How can a small protein grip a surface where hydrophobic side chains lie among acidic ones? It has to cover the greasy parts without stranding charges or backbone groups away from water. That is the problem posed by this site on TsaE, a tRNA threonylcarbamoyladenosine biosynthesis protein from Rhodobacterales.

Target sequence: MTDCTATLALATPDETTALGRRLAPQLRPGDTLLLDGPIGAGKSHFARAVIDARLRAMGRREDIPSPTYTLVQTYEAGDVTLIHADLYRLAGPDDAAELGLEDAWDAAICLIEWPDRLGSDAPAGALHLRLSLRPDGGRDAQLTGPADRWRAVLSDLTTAGAVDA

Starting minibinder, 90 residues: MRRLAERLSPEEQERAFDLLVEHGPDELRRQAPYLVEYDIQLLRLKDGSAVFTAGLRFRDPRSGRIYDEVWVFRRSRDGEVKVKFLASDR

Co-folded model of the target and the binder:
Amino acid sequence: MTDCTATLALATPDETTALGRRLAPQLRPGDTLLLDGPIGAGKSHFARAVIDARLRAMGRREDIPSPTYTLVQTYEAGDVTLIHADLYRLAGPDDAAELGLEDAWDAAICLIEWPDRLGSDAPAGALHLRLSLRPDGGRDAQLTGPADRWRAVLSDLTTAGAVDA
Amino acid sequence: MRRLAERLSPEEQERAFDLLVEHGPDELRRQAPYLVEYDIQLLRLKDGSAVFTAGLRFRDPRSGRIYDEVWVFRRSRDGEVKVKFLASDR
């Protein structure tokens, strides 16, 4: 199994939004994004940008609250289910299993914040997004996942920021 | 075709909360009068089970402090019900 990796600099929250909007149409049922990084890194902002883009593509507008309060929020974009989960408050994999996510993520697009709470239960085909804070207030986004699913996606995401040989 | 997710009406959420209290432990029943708000999400799994994830917000009657708990109840296809506490910020 071969992974691919891309790293992007996100100078502003608008650039985080733009990343989410660019990724959103390339996601399919069965895809999981694992959103990692410290509090305040922009995980929820990115997740909301993805969800909003999919809902708007179906002519829908709705509030997209953080799932930290309820752990899980679900959305319907046409025939596609999106699941947004924030596992911050859970102790570990036994508690996370009670949410039923592993039974659902084969049929939904899942955006999971604080994915270390899943332990070894995390889906093997997932795209890992790791956001890290920069001292200047920006973020670095590192995306890693199996190349057979994600290489074309990551190539597209880096096309707007010219790549030098 | 069965949907994975379903938005619950306010009335459906109230019924889900009542079932959660009915099948839950005594400590949840004791807290129920102090419920301030809730949000309950339904996920229907491929095996036919239903998972309700309940974010519950309470006001502590002694301190007046607002605190949140997360509970799950699962109804399997054969009708078995399981209630579990997941998290609190109390």

Nothing here is measured in an experiment; structures and binding effects alike are computational predictions. Each mutant is made from the best design so far, called the incumbent, and compared with it. Replacements are always in the binder.

What does Asp68Ser do? Asp68, on strand 3, rests against target Tyr69 and makes a backbone hydrogen bond to target Arg89.

Result: Predicted binding is about the same, and the starting design remains the incumbent. Serine keeps the Tyr69 contact but loses the hydrogen bond, suggesting that neither that bond nor the carboxylate is essential.

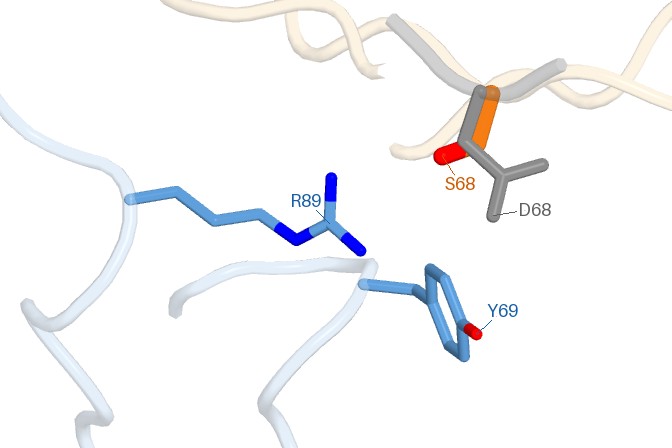
Asp68Ser, with the old side chain in gray, the new one in orange, and target Tyr69 and Arg89 in blue. Only one of the repeated predictions is pictured each time, with dashes for its possible hydrogen bonds; only those that persist from model to model count as bonds in the text.

How does Ala5Tyr + Val51Asn + Ala87Asp fare? Loop residue Ala5 touches target Thr74, Val51 on strand 2 meets target Leu99, and Ala87 on strand 4 meets target Arg89.

Result: This mutant comes out behind in the prediction and is dropped. Tyr5 still touches Thr74, Asn51 hydrogen-bonds to the Leu99 backbone, and Asp87 adds a salt bridge with Arg89. However, binder Asp39 and Asp68 lose hydrogen bonds, and binder Leu86 leaves target Leu90. The new polar contacts apparently fail to repay the losses, though no single replacement can be blamed.

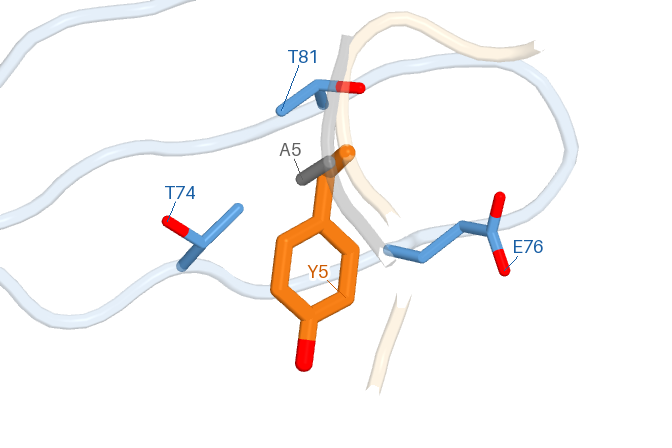
Ala5Tyr beside target Thr74, Glu76 and Thr81.

What follows from Gln41Asn + Leu45Lys + Glu69Leu? On strand 1, Gln41 touches target Gln73 and hydrogen-bonds to Thr74, while Leu45 lies against target Gly100 and Asp103. Glu69, on strand 3, only grazes target Arg89.

Result: The prediction hardly moves, so the incumbent stays. Asn41 bonds to the backbone of target Val72 and Thr74, Lys45 forms salt bridges with target Glu102 and Asp103, and Leu69 brushes target Tyr69. Contacts lost at Arg89 may offset these gains.

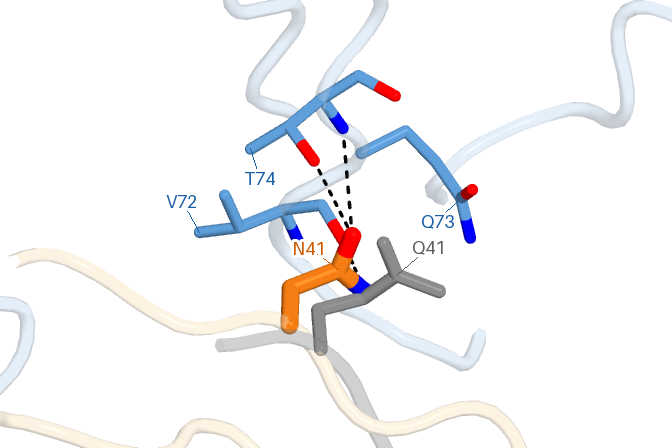
Gln41Asn with target Val72, Gln73 and Thr74.

What is the effect of Val51Glu + Asp68Gln? Val51 sits against target Leu99, and Asp68 contacts target Tyr69 and Arg89.

Result: The pair is predicted to destabilize the complex greatly and is discarded. The binder cannot be placed reliably, so there are no new contacts to read. Since position 68 tolerates serine, the likelier culprit is a negative charge beside Leu99 and its acidic neighbors, but glutamine may contribute.

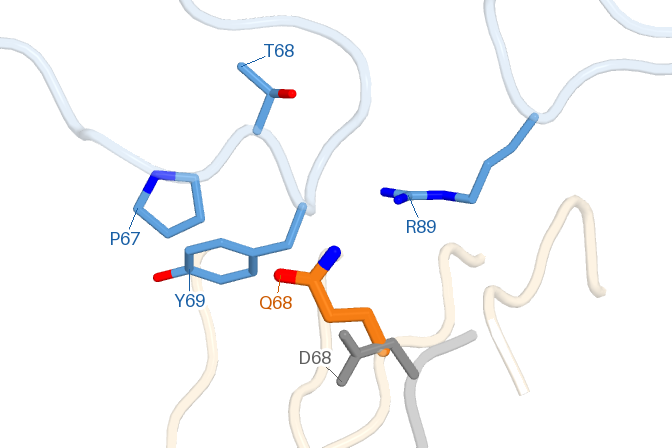
Asp68Gln near target Pro67, Thr68, Tyr69 and Arg89.

How does Met1His + Thr53Ile compare? Met1, in the opening loop, has no lasting target contact, and Thr53, on strand 2, just skims target Thr70 and Leu99.

Result: The mutant is predicted to bind better and becomes the incumbent. His1 remains unengaged, whereas Ile53 settles against target Val72 and Leu99; binder Asp68 loses its backbone hydrogen bond. A larger, wholly nonpolar side chain plausibly suits this hydrophobic patch, although Thr53Ile is not tested alone.

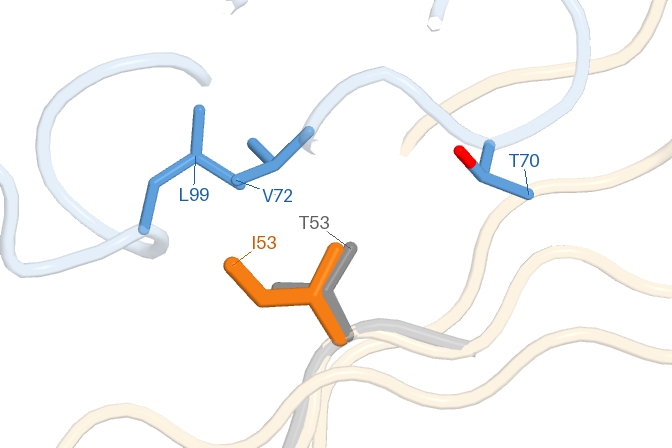
Thr53Ile among target Thr70, Val72 and Leu99.

What happens with Leu4Pro + Gln41Asn + Leu43Ile? Loop residue Leu4 now touches target Ala104, and Gln41 contacts target Gln73 and Thr74. Leu43, on strand 1, has only glancing contact with target Thr74, Ile83, Leu99 and Leu101.

Result: The combination is computed to be favorable, and all three replacements are carried forward. Pro4 meets target Thr81, Ala104, Ala107 and Ala108, and Ile43 meets target Ile83 and Gly100. Asn41 hydrogen-bonds to the backbone of target Val72 as well as Thr74, while binder Arg2 engages target Asp103 and Asp106. A stiffer loop, closer packing and a shorter amide that fits the target strand could each help.

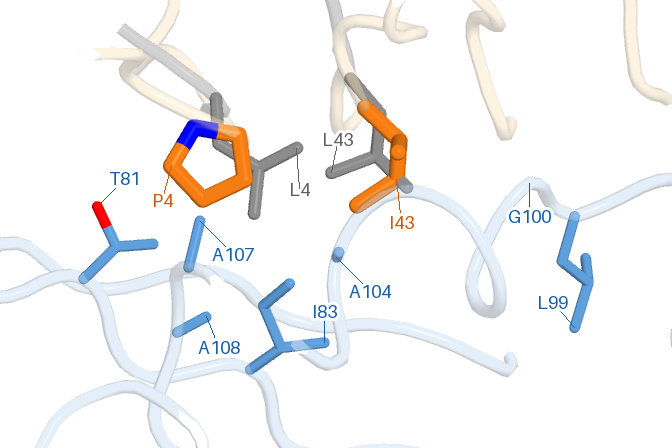
Leu4Pro + Leu43Ile with target Thr81, Ile83, Gly100, Ala104, Ala107 and Ala108.

Does Glu6Ser alter the picture? Glu6, in the opening loop, lightly brushes target Thr74 and Glu76.

Result: The predicted effect is neutral, and serine is not adopted. Ser6 gains a backbone hydrogen bond to Thr74 while binder Ile43 loses target Ile83, possibly an even trade.

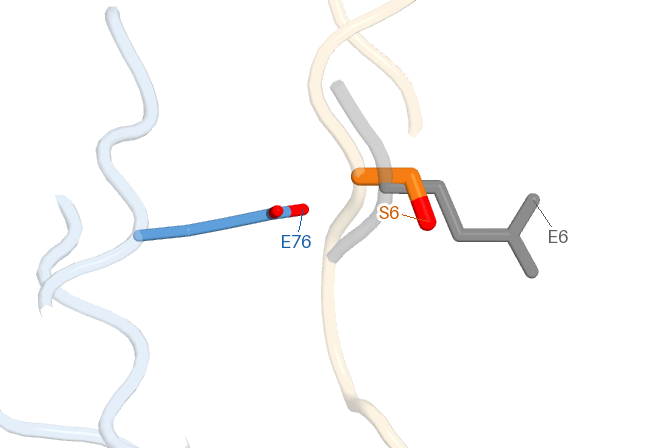
Glu6Ser next to target Glu76.

Where does His1Asn + Asp39Ser land? His1 has no regular partner on the target. Asp39, on strand 1, touches target Thr70 and hydrogen-bonds to Gln73.

Result: It comes out level in the prediction, leaving the incumbent in place. Asn1 stays free and Ser39 preserves both contacts, so a small polar group seems sufficient there. Elsewhere, some packing on target Ile83 and Leu99 is lost, and binder Arg7 approaches the like charge of target Arg60, with no evident net cost.

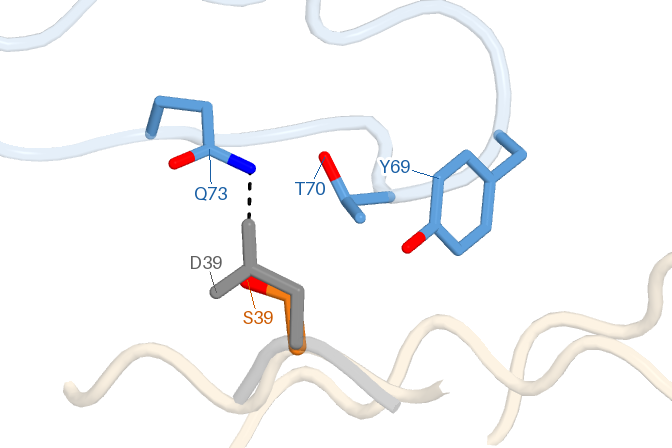
Asp39Ser beside target Tyr69, Thr70 and Gln73.

What does Lys84Glu do? Lys84, on strand 4, lies along target Glu98 and forms a salt bridge with it.

Result: The predicted effect is negative, so lysine stays. Glu84 scarcely reaches Glu98, as expected if like charges repel. Binder Arg74 takes over the salt bridge, apparently without making up the loss, and binder Asn41 and Ile43 also shed packing contacts.

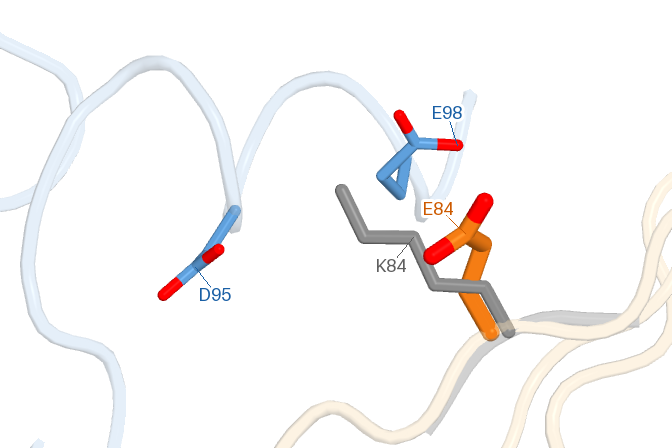
Lys84Glu with target Asp95 and Glu98.

How does Val70Ser fare? Val70, on strand 3, rests on target Leu71.

Result: Serine is predicted to stabilize the complex and joins the incumbent. It keeps the Leu71 contact and adds a hydrogen bond to the backbone of target Tyr69. Binder Ile53, Val72 and Lys84 also gain contacts with target Leu71, Glu98 and Asp95, respectively, though some packing is lost elsewhere. The small hydroxyl side chain probably satisfies a backbone group that valine cannot.

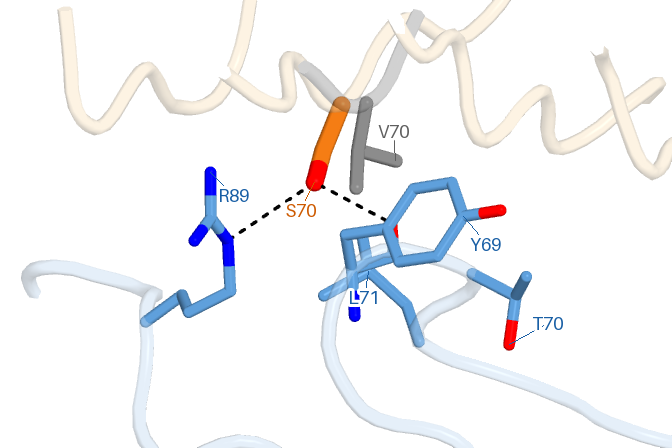
Val70Ser among target Tyr69, Thr70, Leu71 and Arg89.

What does Glu6Ser do in this new background? Glu6 still makes only faint contact with target Thr74 and Glu76.

Result: Computed binding is again essentially unchanged, and glutamate is retained. This time Ser6 merely grazes the same residues, which suggests that the position is peripheral.

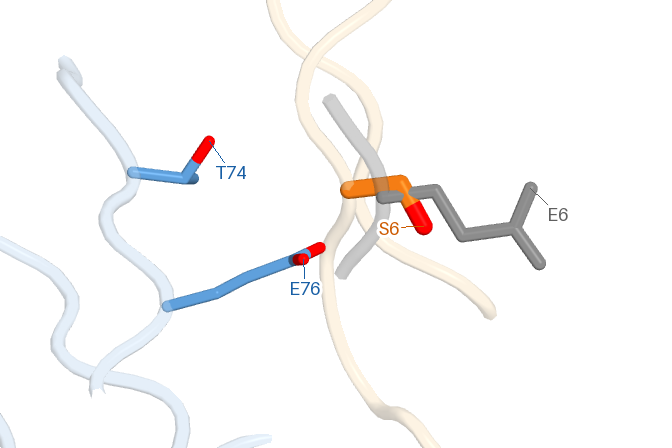
Glu6Ser near target Thr74 and Glu76.

What comes of Ala5Gly + Lys46Ile + Leu56Tyr? Ala5 touches target Thr74 and Ile83. Loop residue Lys46 lies against target Asp103, makes a backbone hydrogen bond to it, and pairs with the charge of target Asp106. Leu56, on strand 2, skims target Tyr69.

Result: The mutant is predicted to bind far worse and is set aside. Gly5 only brushes target Thr81, Ile46 keeps Asp103 but loses the salt bridge, and Tyr56 remains marginal. Lost packing, a looser loop and the missing charge are all plausible causes that this mutant cannot separate.

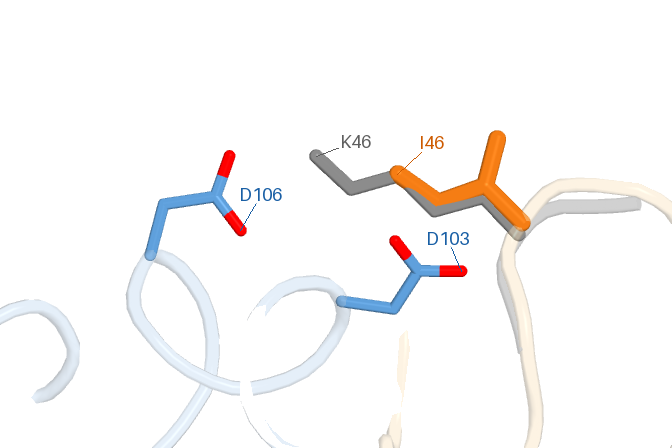
Lys46Ile with target Asp103 and Asp106.

How does Glu14Arg + Asp68Ala compare? Glu14, on helix 1, has no persistent target contact. Asp68 touches target Tyr69 and, in this incumbent, again has its backbone hydrogen bond to Arg89.

Result: The two designs are about even in the prediction, so nothing is carried forward. Arg14 finds no partner, and Ala68 keeps both contacts. A backbone bond needs no carboxylate, which may explain the tolerance.

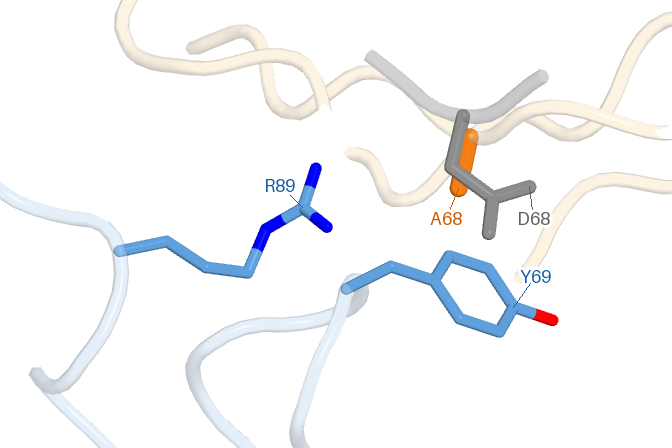
Asp68Ala beside target Tyr69 and Arg89.

What is the effect of Asn41Thr + Leu45Arg + Ser88Glu? Asn41 bonds to the backbone of target Val72 and Thr74, Leu45 covers target Gly100 and Asp103, and Ser88, on strand 4, just reaches target Arg89.

Result: The set is computed to be unfavorable, and the incumbent stands. Arg45 keeps the packing and adds salt bridges with target Glu102 and Asp103, but Thr41 loses the hydrogen bonds and Glu88 holds no contact. Threonine may be unable to bridge the backbone groups that the amide reaches, though its share of the loss is not isolated.

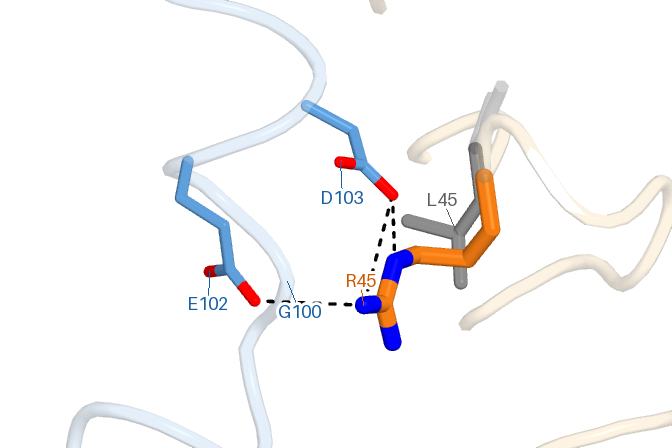
Leu45Arg with target Gly100, Glu102 and Asp103.

What happens with Ser70Val + Leu86Glu? Ser70 bonds to the backbone of target Tyr69 and touches Leu71. Leu86, on strand 4, lies against target Leu90, Asp95 and Glu98.

Result: This mutant comes out far behind in the prediction and is rejected. Val70 touches target Thr70 and Leu71 but lacks the hydrogen bond, while Glu86 trades packing for a negative charge close to Asp95 and Glu98. Undoing the earlier gain at position 70 probably explains part of the fall, and repulsion likely deepens it.

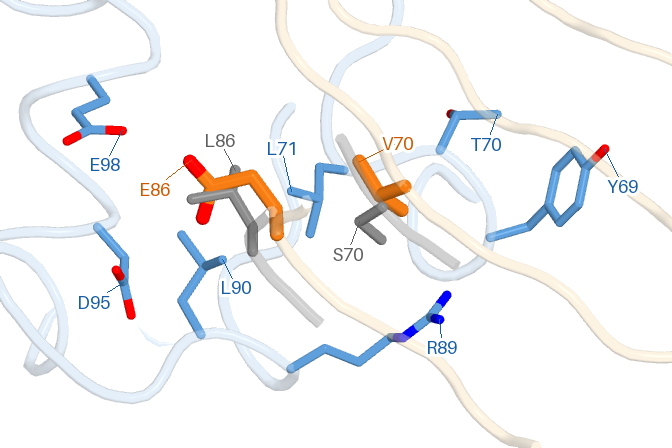
Ser70Val + Leu86Glu among target Tyr69, Leu71, Leu90, Asp95 and Glu98.

Where does Arg3Pro + Val51Thr land? Loop residue Arg3 has no stable target contact, and Val51 rests on target Leu99.

Result: No clear change in binding is predicted, and the incumbent is kept. Pro3 grazes target Glu76 and Thr81, and binder Val72 loses target Glu98. Thr51 still meets Leu99, perhaps because it shares the branched shape of valine.

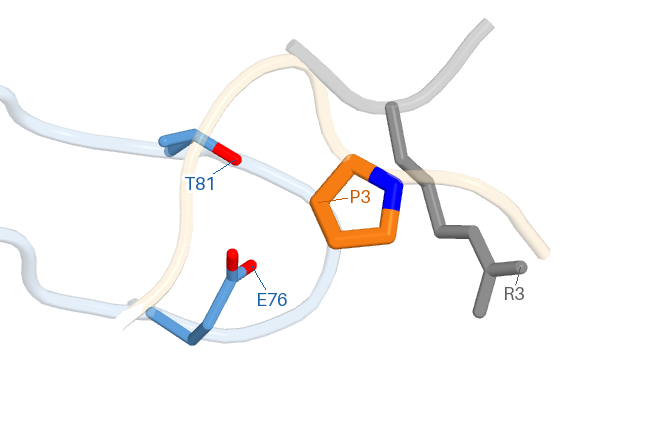
Arg3Pro near target Glu76 and Thr81.

The best design overall carries Met1His + Leu4Pro + Gln41Asn + Leu43Ile + Thr53Ile + Val70Ser. It is predicted to bind far better than the start, and its interface is modelled with confidence.

Final sequence: HRRPAERLSPEEQERAFDLLVEHGPDELRRQAPYLVEYDINLIRLKDGSAVFIAGLRFRDPRSGRIYDESWVFRRSRDGEVKVKFLASDR

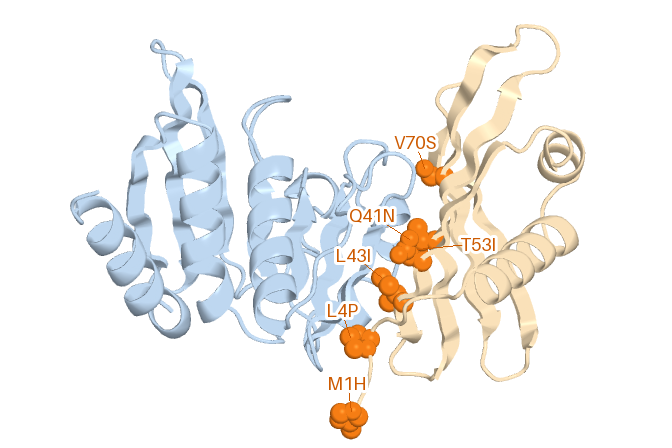
The whole final complex, with the target in pale blue, the binder in pale orange, and side chains that differ from the start as orange spheres.

For this target, the predictions favor a binder sheet that lays nonpolar side chains over the hydrophobic patches: Ile53 on target Leu71, Val72 and Leu99, a small branched residue at 51 on Leu99, Ile43 on target Gly100 and Leu101, and Leu86 on target Leu90. Binder Pro4 and Ala5 extend this cover from the opening loop. Support for these choices comes from combined replacements, so their individual worth is inferred.

Where target backbone is available, the predictions favor short polar side chains: Asn41 for target Val72 and Thr74, and Ser70 for target Tyr69. They also favor Lys84 facing target Asp95 and Glu98, and probably Arg2 and Lys46 near target Asp106. Binder positions 6, 39 and 68 tolerate small substitutes.

The things to avoid, by these predictions, are an acid at binder position 84 and probably at 51 and 86, and giving up packing or backbone hydrogen bonds in exchange for extra salt bridges.